# Nanobody recognition of a Neisseria DUF2004 protein

The target is a DUF2004 domain-containing protein from Neisseria.

Target sequence: MDAFAAFLSELEKADDAARAALTEYLKRDSRYIDFHTEDTQTSRDAAKFVRTMQLIYISLWAKNPAFAVMDYMPANIESDEILAVKLHLDGSIFSIDWES

Starting nanobody: EVQLVESGGGLVQPGGSLRLSCAASGFLFRVNLMSWVRQAPGKGLEWIGRIRVLGGTNYNPSLKSLVTISRDNSKNTLYLQMNSLRAEDTATYYCATALGPRFGIEGLKYWGQGTTVTVSS

Here is the predicted structure of the unmutated complex.
């Protein structure tokens, strides 16, 4: 539990890192943006899109090793489509997965 | 067991202010998006707003000037501050959560019992 508490005490730093990683993810793979901008005038710029995304949920997994998942969704669009940023408890990011 | 308990309702005069509280237990409050919803007598549910994990808020545009949502993670408590109250603000006020990555009123699975606010002179 100390490691989970330490992670959550630095959540704003983790959010900053997650958003940087999301930006790089969306630059390399446009499918998530394409899904949410089809037939609209919404910006396709990755950094601008990430600014519309909000951290809506965090799950903490007591696996070996333990990790956290930070779930992001566009705030201005009703969507069931989540980008899950998966982090070691030191804040380093090891995966971004599209989940629904 | 997940529990949400609203308090702070009562009778208030028009133009008055009131702060409602929602005490949460049985889940990790810190990591959840929390919402307020109200229901006036004989009416449907009206979404008031939500507060996200990092403290940012979204409000129903028609209520934005009336309300402020805040949270105190150390006390597992959600708050609704209401100002300049009018008779049409008479309602039962509920706190609610999805306990998951959901927006919107239709994703809210866990609800408190509600606290009643009556605005009358």
């Amino acid at each position: 539990m100390d490691a989970f508490a330490a992670f959550l005490s630095e959540l704003e730093k983790a959010d900053d890192a997650a958003r940087a990683a999301l930006t790089e993810y969306l630059k390399r793979d446009s499918r998530y943006i394409d899904f949410h901008t089809e037939d609209t005038q919404t910006s396709r710029d990755a950094a601008k899109f990430v600014r519309t995304m909000q951290l809506i949920y965090i799950s903490l997994w007591a696996k070996n090793p333990a990790f956290a998942v930070m779930d992001y969704m566009p705030a201005n669009i009703e969507s069931d489509e989540i980008l899950a940023v998966k982090l070691h408890l030191d804040g380093s990011i090891f995966s971004i997965d599209w989940e629904s | 067991e997940v529990q949400l308990v609203e308090s702070g309702g009562g009778l208030v005069q028009p133009g008055g202010s009131l702060r409602l509280s929602c005490a949460a237990s049985g889940f990790l409050f810190r990591v959840n998006l929390m919402s307020w919803v109200r229901q006036a007598p004989g009416k449907g549910l009206e979404w008031i707003g939500r507060i996200r994990v990092l403290g940012g808020t979204n409000y129903n545009p028609s209520l934005k000037s009336l309300v402020t949502i805040s949270r105190d993670n150390s006390k597992n408590t959600l708050y609704l501050q209401m100002n300049s109250l009018r008779a049409e603000d008479t309602a039962t006020y509920y706190c609610a959560t999805a306990l998951g990555p959901r927006f919107g009123i239709e994703g809210l699975k866990y609800w408190g019992q509600g606290t009643t606010v009556t605005v009358s002179s």

All structures and binding effects described here are computed predictions, not measurements.

## 1. Arginine 30 to leucine

Mutating arginine 30 to leucine in the binder's CDR1 raises predicted binding relative to the starting design. The arginine only grazes target Leu8 and Leu11, whereas the leucine packs against Leu8. This nonpolar patch of helix probably prefers a compact hydrocarbon to a long, charged side chain. The variant becomes the parent, the best design so far and the basis for further mutation.

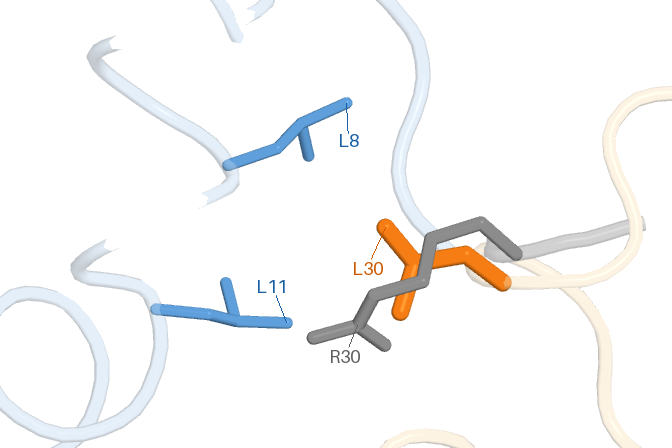
Arginine 30 to leucine, with the old side chain in gray, the new one in orange, and target Leu8 and Leu11 in blue. Each close-up shows one of several predicted models, with close polar atoms joined by dashes; only those that persist from model to model count as bonds in the text.

## 2. Glycine 100 to tryptophan

Taken alone, the glycine 100 to tryptophan variant is predicted to bind far less tightly than the parent. This CDR3 glycine lightly touches target Ile56 and Tyr57, and with tryptophan the complex has no reliable arrangement. There may be no room for an indole so near the target strand, and glycine stays.

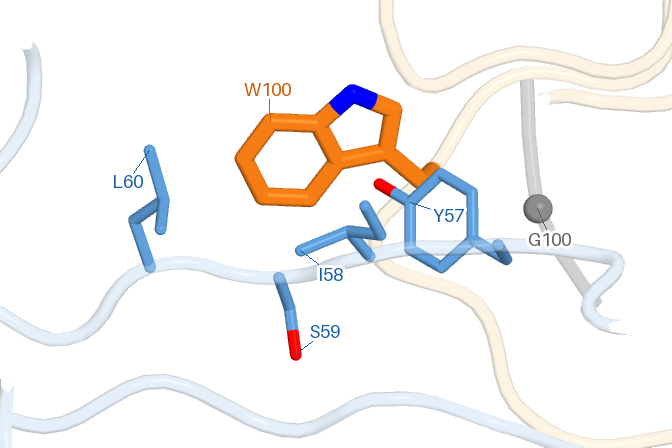
Glycine 100 to tryptophan, superimposed on the parent's pose, with target Tyr57, Ile58, Ser59 and Leu60.

## 3. Valine 53 to tyrosine

This step models valine 53 to tyrosine in CDR2, and it appears to impair binding severely. The valine rests against target Leu55, Ile56 and Ile58, but the variant cannot be placed with confidence. A large ring with a polar tip is probably a poor fit among these aliphatic residues. The parent is unchanged.

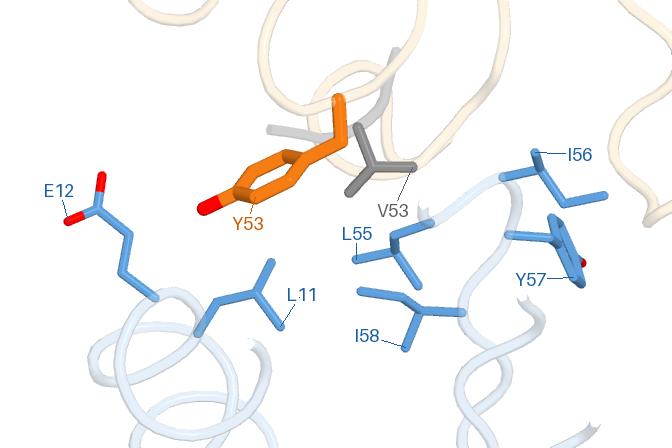
Valine 53 to tyrosine, with target Leu11, Glu12 and Leu55 through Ile58.

## 4. Valine 31 to tyrosine

With valine 31 to tyrosine in CDR1, predicted binding falls far below the parent's. The valine packs against target Leu8 and Ile58 and shares a backbone hydrogen bond with Ile58. The variant's placement is uncertain, but tyrosine could be bulky enough to hold the two backbones apart. Valine is retained.

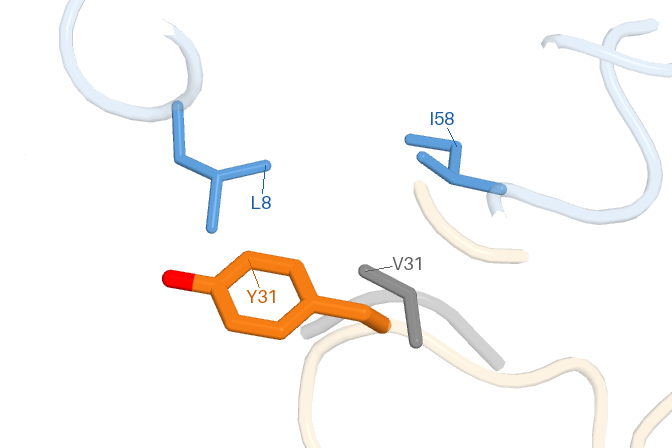
Valine 31 to tyrosine beside target Leu8 and Ile58.

## 5. Leucine 28 to phenylalanine

On its own, leucine 28 to phenylalanine is expected to give much weaker binding than the parent. This CDR1 leucine only brushes target Leu60, yet the variant has no dependable binding mode. So slight a contact does not explain the loss. The mutation is dropped.

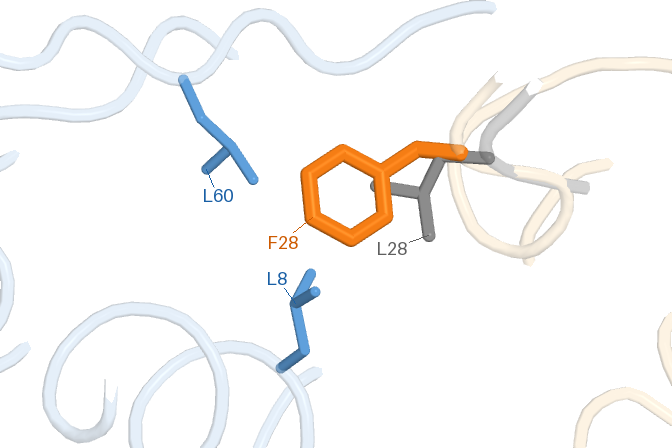
Leucine 28 to phenylalanine, with target Leu8 and Leu60.

## 6. Valine 31 to leucine

Modeled next is valine 31 to leucine, which appears to leave binding about the same. Leucine preserves the packing on target Leu8 and Ile58 and the backbone bond to Ile58, and it also reaches Leu60. The site seems to accept a slightly larger aliphatic group, though not the tyrosine of step 4. The added contact brings no clear benefit, so the parent keeps valine.

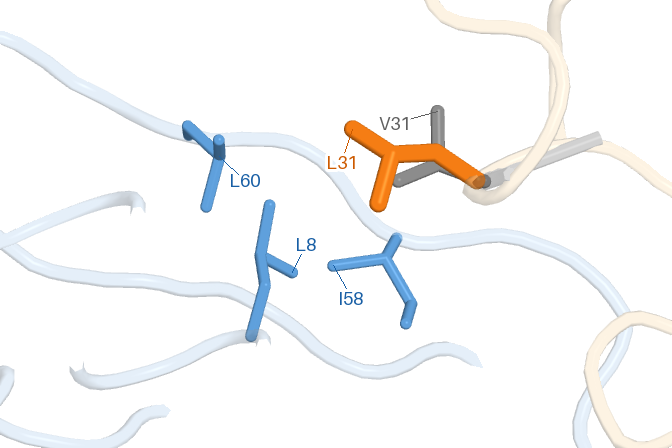
Valine 31 to leucine among target Leu8, Ile58 and Leu60.

## 7. Leucine 30 to glycine and leucine 33 to histidine

Combining leucine 30 to glycine with leucine 33 to histidine in CDR1 sends predicted binding sharply down. In the parent these leucines meet target Leu8 and Ile56, respectively, while the variant's contacts cannot be assigned. Glycine removes one nonpolar side chain and histidine makes the other polar, so either could be responsible. Neither is kept.

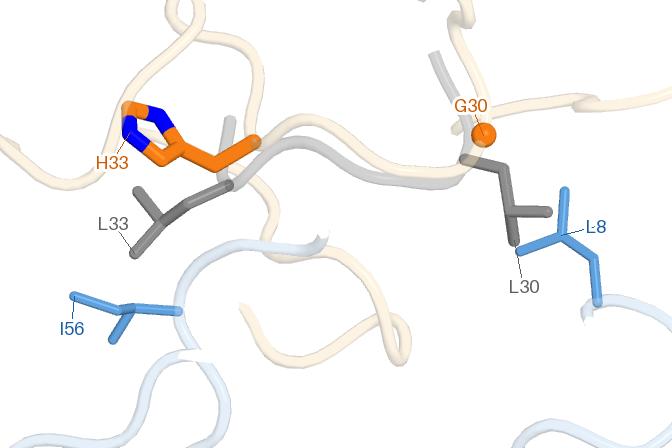
Leucine 30 to glycine and leucine 33 to histidine, with target Leu8 and Ile56.

## 8. Phenylalanine 103 to glycine

By prediction, the phenylalanine 103 to glycine variant may well bind less tightly than the parent. The CDR3 ring lies against target Ile56 and Met73, and without it no well-defined complex emerges. Lost hydrophobic packing is a plausible cause, though the penalty is milder than in step 7. The parent stands.

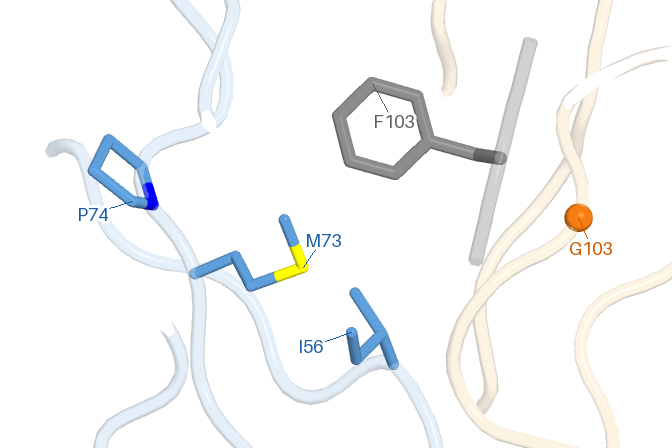
Phenylalanine 103 to glycine near target Ile56, Met73 and Pro74.

## 9. Glycine 100 to methionine

The mutation modeled here, glycine 100 to methionine, appears to weaken binding greatly. Glycine's light contact with target Ile56 and Tyr57 again gives way to an uncertain pose. Since a flexible chain fails as the rigid tryptophan does, CDR3 may need glycine's small size or its backbone freedom. Glycine remains.

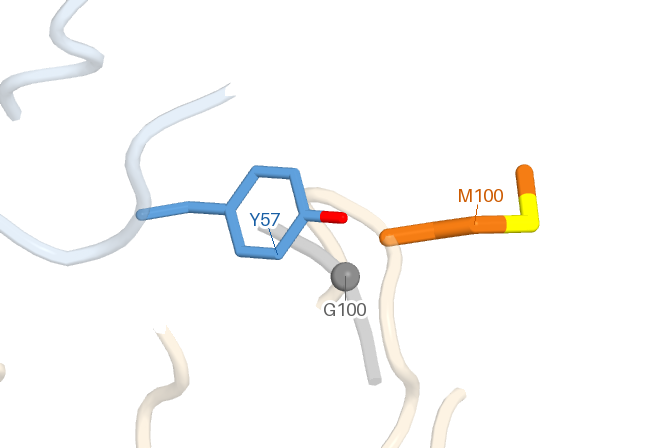
Glycine 100 to methionine beside target Tyr57.

## 10. Leucine 33 to histidine and leucine 54 to glutamate

With leucine 33 to histidine and leucine 54 to glutamate on the binder, computed binding is far below the parent's. Binder Leu33 contacts target Ile56, and binder Leu54 in CDR2 contacts target Leu11, Asp15 and Leu55. The variant has no trustworthy placement. Glutamate might be repelled by Asp15, but its effect cannot be separated from the histidine's. Both mutations are discarded.

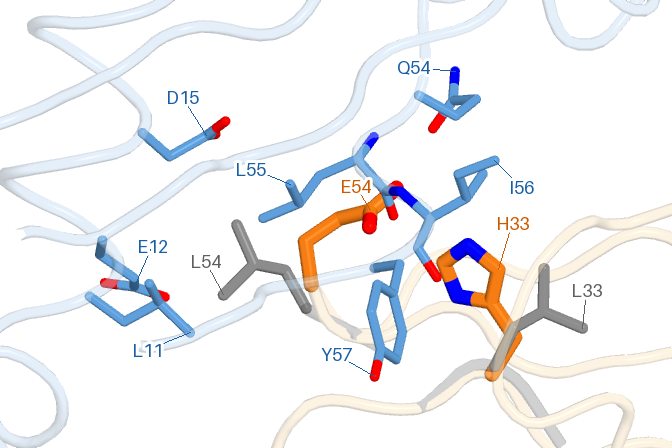
Leucine 33 to histidine and leucine 54 to glutamate, overlaid on the parent's pose, with target residues including Leu11, Asp15, Leu55 and Ile56.

## 11. Proline 101 to glycine

Taken alone, proline 101 to glycine is predicted to loosen binding considerably. This CDR3 proline nestles against target Ile56, Tyr57, Asp71 and Ile82, whereas the variant cannot be positioned reliably. Glycine gives up both the ring's packing surface and its restraint on the loop, and both may matter. Proline stays.

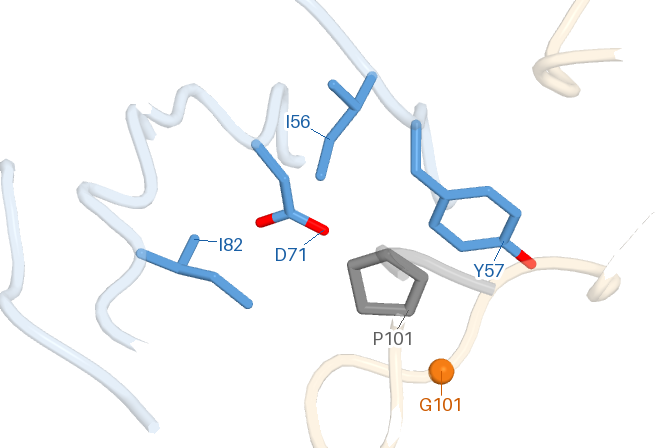
Proline 101 to glycine, superimposed on the parent's pose, with target Ile56, Tyr57, Asp71 and Ile82.

## 12. Leucine 54 to valine

When leucine 54 to valine is modeled, it appears to impair binding severely. Leucine spans the gap from target Leu11 and Asp15 on the helix to Leu55 on the strand, and with valine the pose is unresolved. Valine is also nonpolar but is one carbon shorter, so it may lack the reach. Leucine is kept.

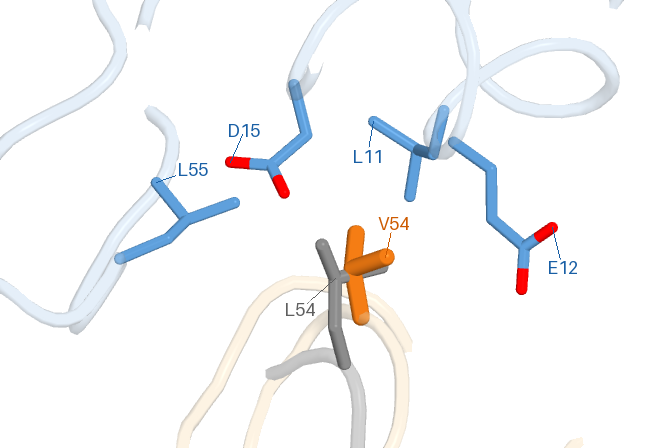
Leucine 54 to valine, with target Leu11, Glu12, Asp15 and Leu55.

## 13. Asparagine 58 to alanine

Asparagine 58 to alanine in the binder's CDR2 lowers predicted binding steeply. The asparagine has no persistent contact with the target in the parent, yet the variant lacks a convincing pose. Direct contacts do not account for this result, and the mutation is set aside.

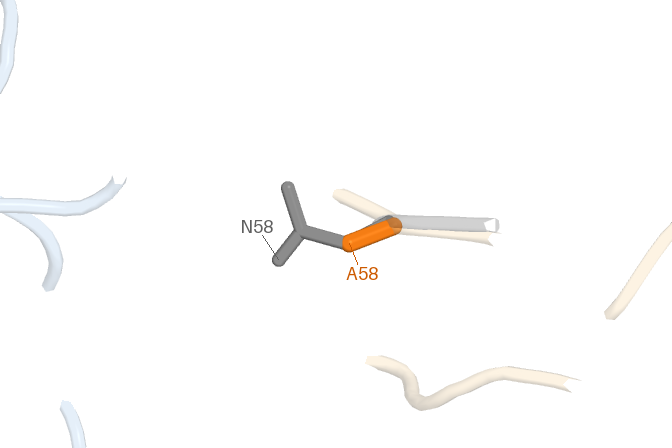
Asparagine 58 to alanine, with no target residue near enough to be drawn.

## 14. Arginine 102 to tryptophan

The arginine 102 to tryptophan variant is expected to bind much less tightly than the parent. The CDR3 arginine makes only glancing contact with target Ile56, and the tryptophan's surroundings cannot be established. The contacts leave the loss unexplained. Arginine is retained.

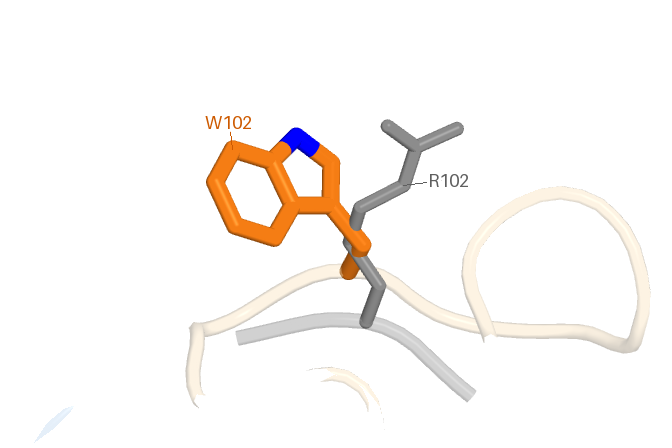
Arginine 102 to tryptophan, with no target residue within drawing range.

## 15. Valine 53 to phenylalanine

This step models valine 53 to phenylalanine, which appears to damage binding badly. Valine's packing on target Leu55, Ile56 and Ile58 is replaced by an ill-defined complex. Phenylalanine lacks the hydroxyl of the tyrosine in step 3, so ring bulk is the likelier problem in both cases. Valine remains.

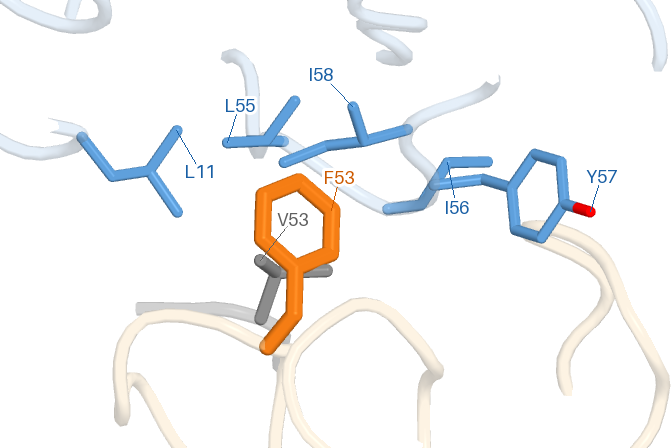
Valine 53 to phenylalanine, overlaid on the parent's pose, with target Leu11 and Leu55 through Ile58.

## 16. Leucine 30 to methionine and proline 101 to tyrosine

Pairing leucine 30 to methionine with proline 101 to tyrosine puts predicted binding far below the parent's. The leucine meets target Leu8 and the proline meets target Ile56, Tyr57, Asp71 and Ile82, but the variant's contacts are uncertain. Step 11 casts suspicion on the loss of proline, although neither mutation is isolated here. Both are dropped.

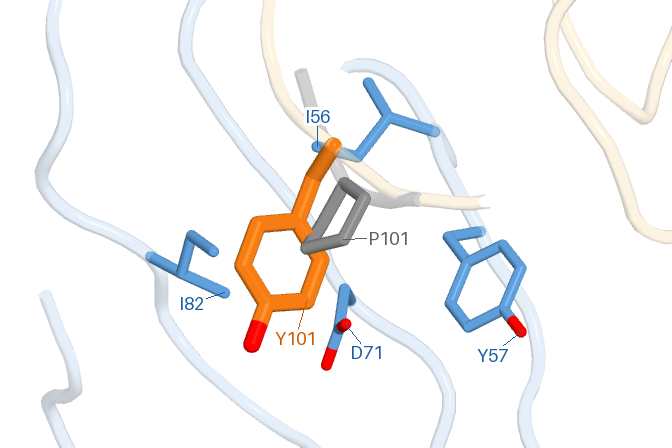
Proline 101 to tyrosine, with target Ile56, Tyr57, Asp71 and Ile82.

## 17. Leucine 33 to alanine and arginine 52 to methionine

Taken together, leucine 33 to alanine and arginine 52 to methionine are predicted to give far tighter binding than the parent. In CDR1, Ala33 keeps the packing on target Ile56 and adds a backbone-to-backbone hydrogen bond with it. In CDR2, Met52 gives up arginine's hydrogen bond to target Gln54 but still packs there and now touches Ile56 too.

Elsewhere, binder Val53 gains a backbone bond with target Leu55 and loses contact with Ile58, while binder Phe103 leaves target Ile56 and Met73. The smaller side chains may let the binder's backbone settle closer to the target strand, but neither mutation can be credited alone. This variant becomes the parent.

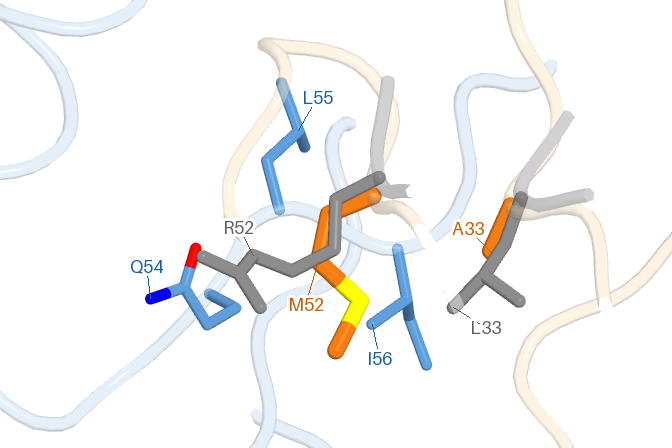
Leucine 33 to alanine and arginine 52 to methionine along target Gln54, Leu55 and Ile56.

## 18. Leucine 54 to isoleucine

Modeled in this parent, leucine 54 to isoleucine appears to leave binding essentially unaffected. Isoleucine keeps the contacts with target Leu11, Asp15 and Leu55 and adds a backbone bond with Leu55. Binder Gly55 and Asn58 gain hydrogen bonds to target Gln54, and binder Phe103 regains target Met73, while binder Pro101 loses target Ile56.

These extra contacts yield no clear advantage, so leucine stays. The contrast with valine suggests that side-chain size matters here, although step 12 uses a different parent.

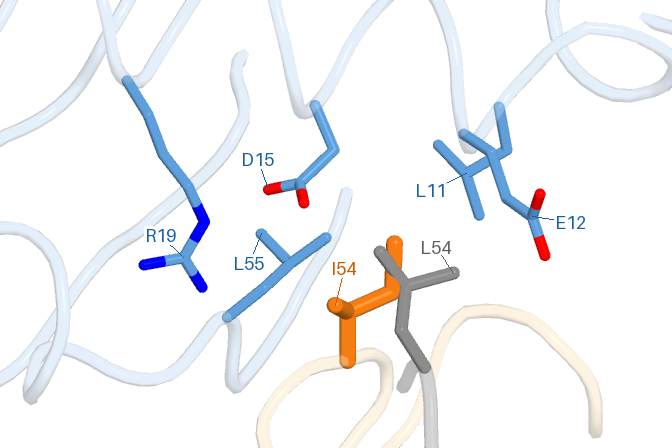
Leucine 54 to isoleucine, with target Leu11, Glu12, Asp15, Arg19 and Leu55.

## 19. Phenylalanine 103 to leucine

Phenylalanine 103 to leucine on the binder raises predicted binding above the parent's. In this parent the phenylalanine lies against target Glu78, and its backbone hydrogen-bonds to Asp80. Leucine instead packs on target Ile56, plausibly a better partner for a nonpolar group.

Binder Arg102 also gains hydrogen bonds to the backbone of target Asp80 and Ser100, and binder Met52 reaches target Leu55. Binder Ala33 and Pro101 lose their contacts with Ile56, including the alanine's backbone bond, so the benefit may reflect a broader rearrangement. The mutation is kept.

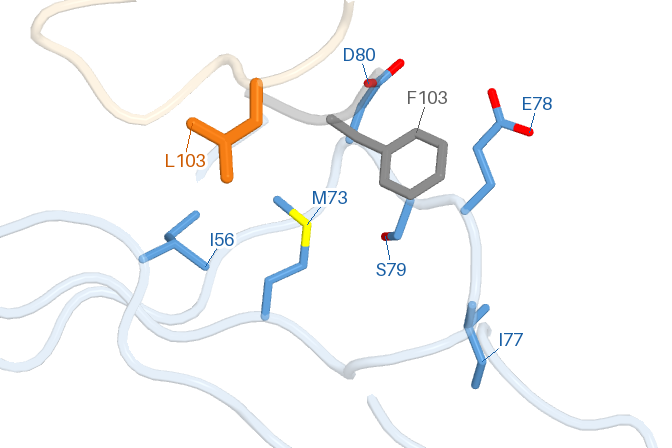
Phenylalanine 103 to leucine, with target Ile56, Met73 and Ile77 through Asp80.

## The resulting design and the target's preferences

The best design of the series carries arginine 30 to leucine, leucine 33 to alanine, arginine 52 to methionine and phenylalanine 103 to leucine. It is predicted to bind far better than the start, with a confidently modeled interface.

Final nanobody: EVQLVESGGGLVQPGGSLRLSCAASGFLFLVNAMSWVRQAPGKGLEWIGRIMVLGGTNYNPSLKSLVTISRDNSKNTLYLQMNSLRAEDTATYYCATALGPRLGIEGLKYWGQGTTVTVSS

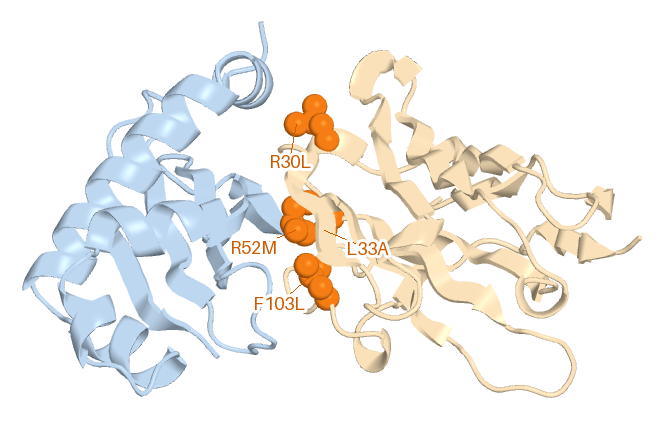
The whole final complex, with the target in pale blue, the binder in pale orange and the side chains that differ from the start as orange spheres.

The predictions favor moderately sized nonpolar side chains against the target's Gln54 to Ile58 strand and the neighboring helix. On the binder, this means leucine at 30 and valine or leucine at 31 facing target Leu8, valine at 53 on the strand, and leucine or isoleucine at 54 between strand and helix. Backbone hydrogen bonds join binder Val31 to target Ile58 and binder Val53 to target Leu55. Binder Ala33 and Met52 are favored as a pair.

In CDR3, the predictions favor glycine at 100, proline at 101 against target Tyr57, Asp71 and Ile82, arginine at 102 for bonding to the target backbone, and leucine at 103 on target Ile56. They also favor keeping binder Leu28 and Asn58, the latter hydrogen-bonded to target Asn76 in the final complex.

They disfavor the aromatic replacements tried at binder positions 28, 31, 53 and 102, large side chains at 100, and trimming to valine at 54, alanine at 58, or glycine at 101 or 103.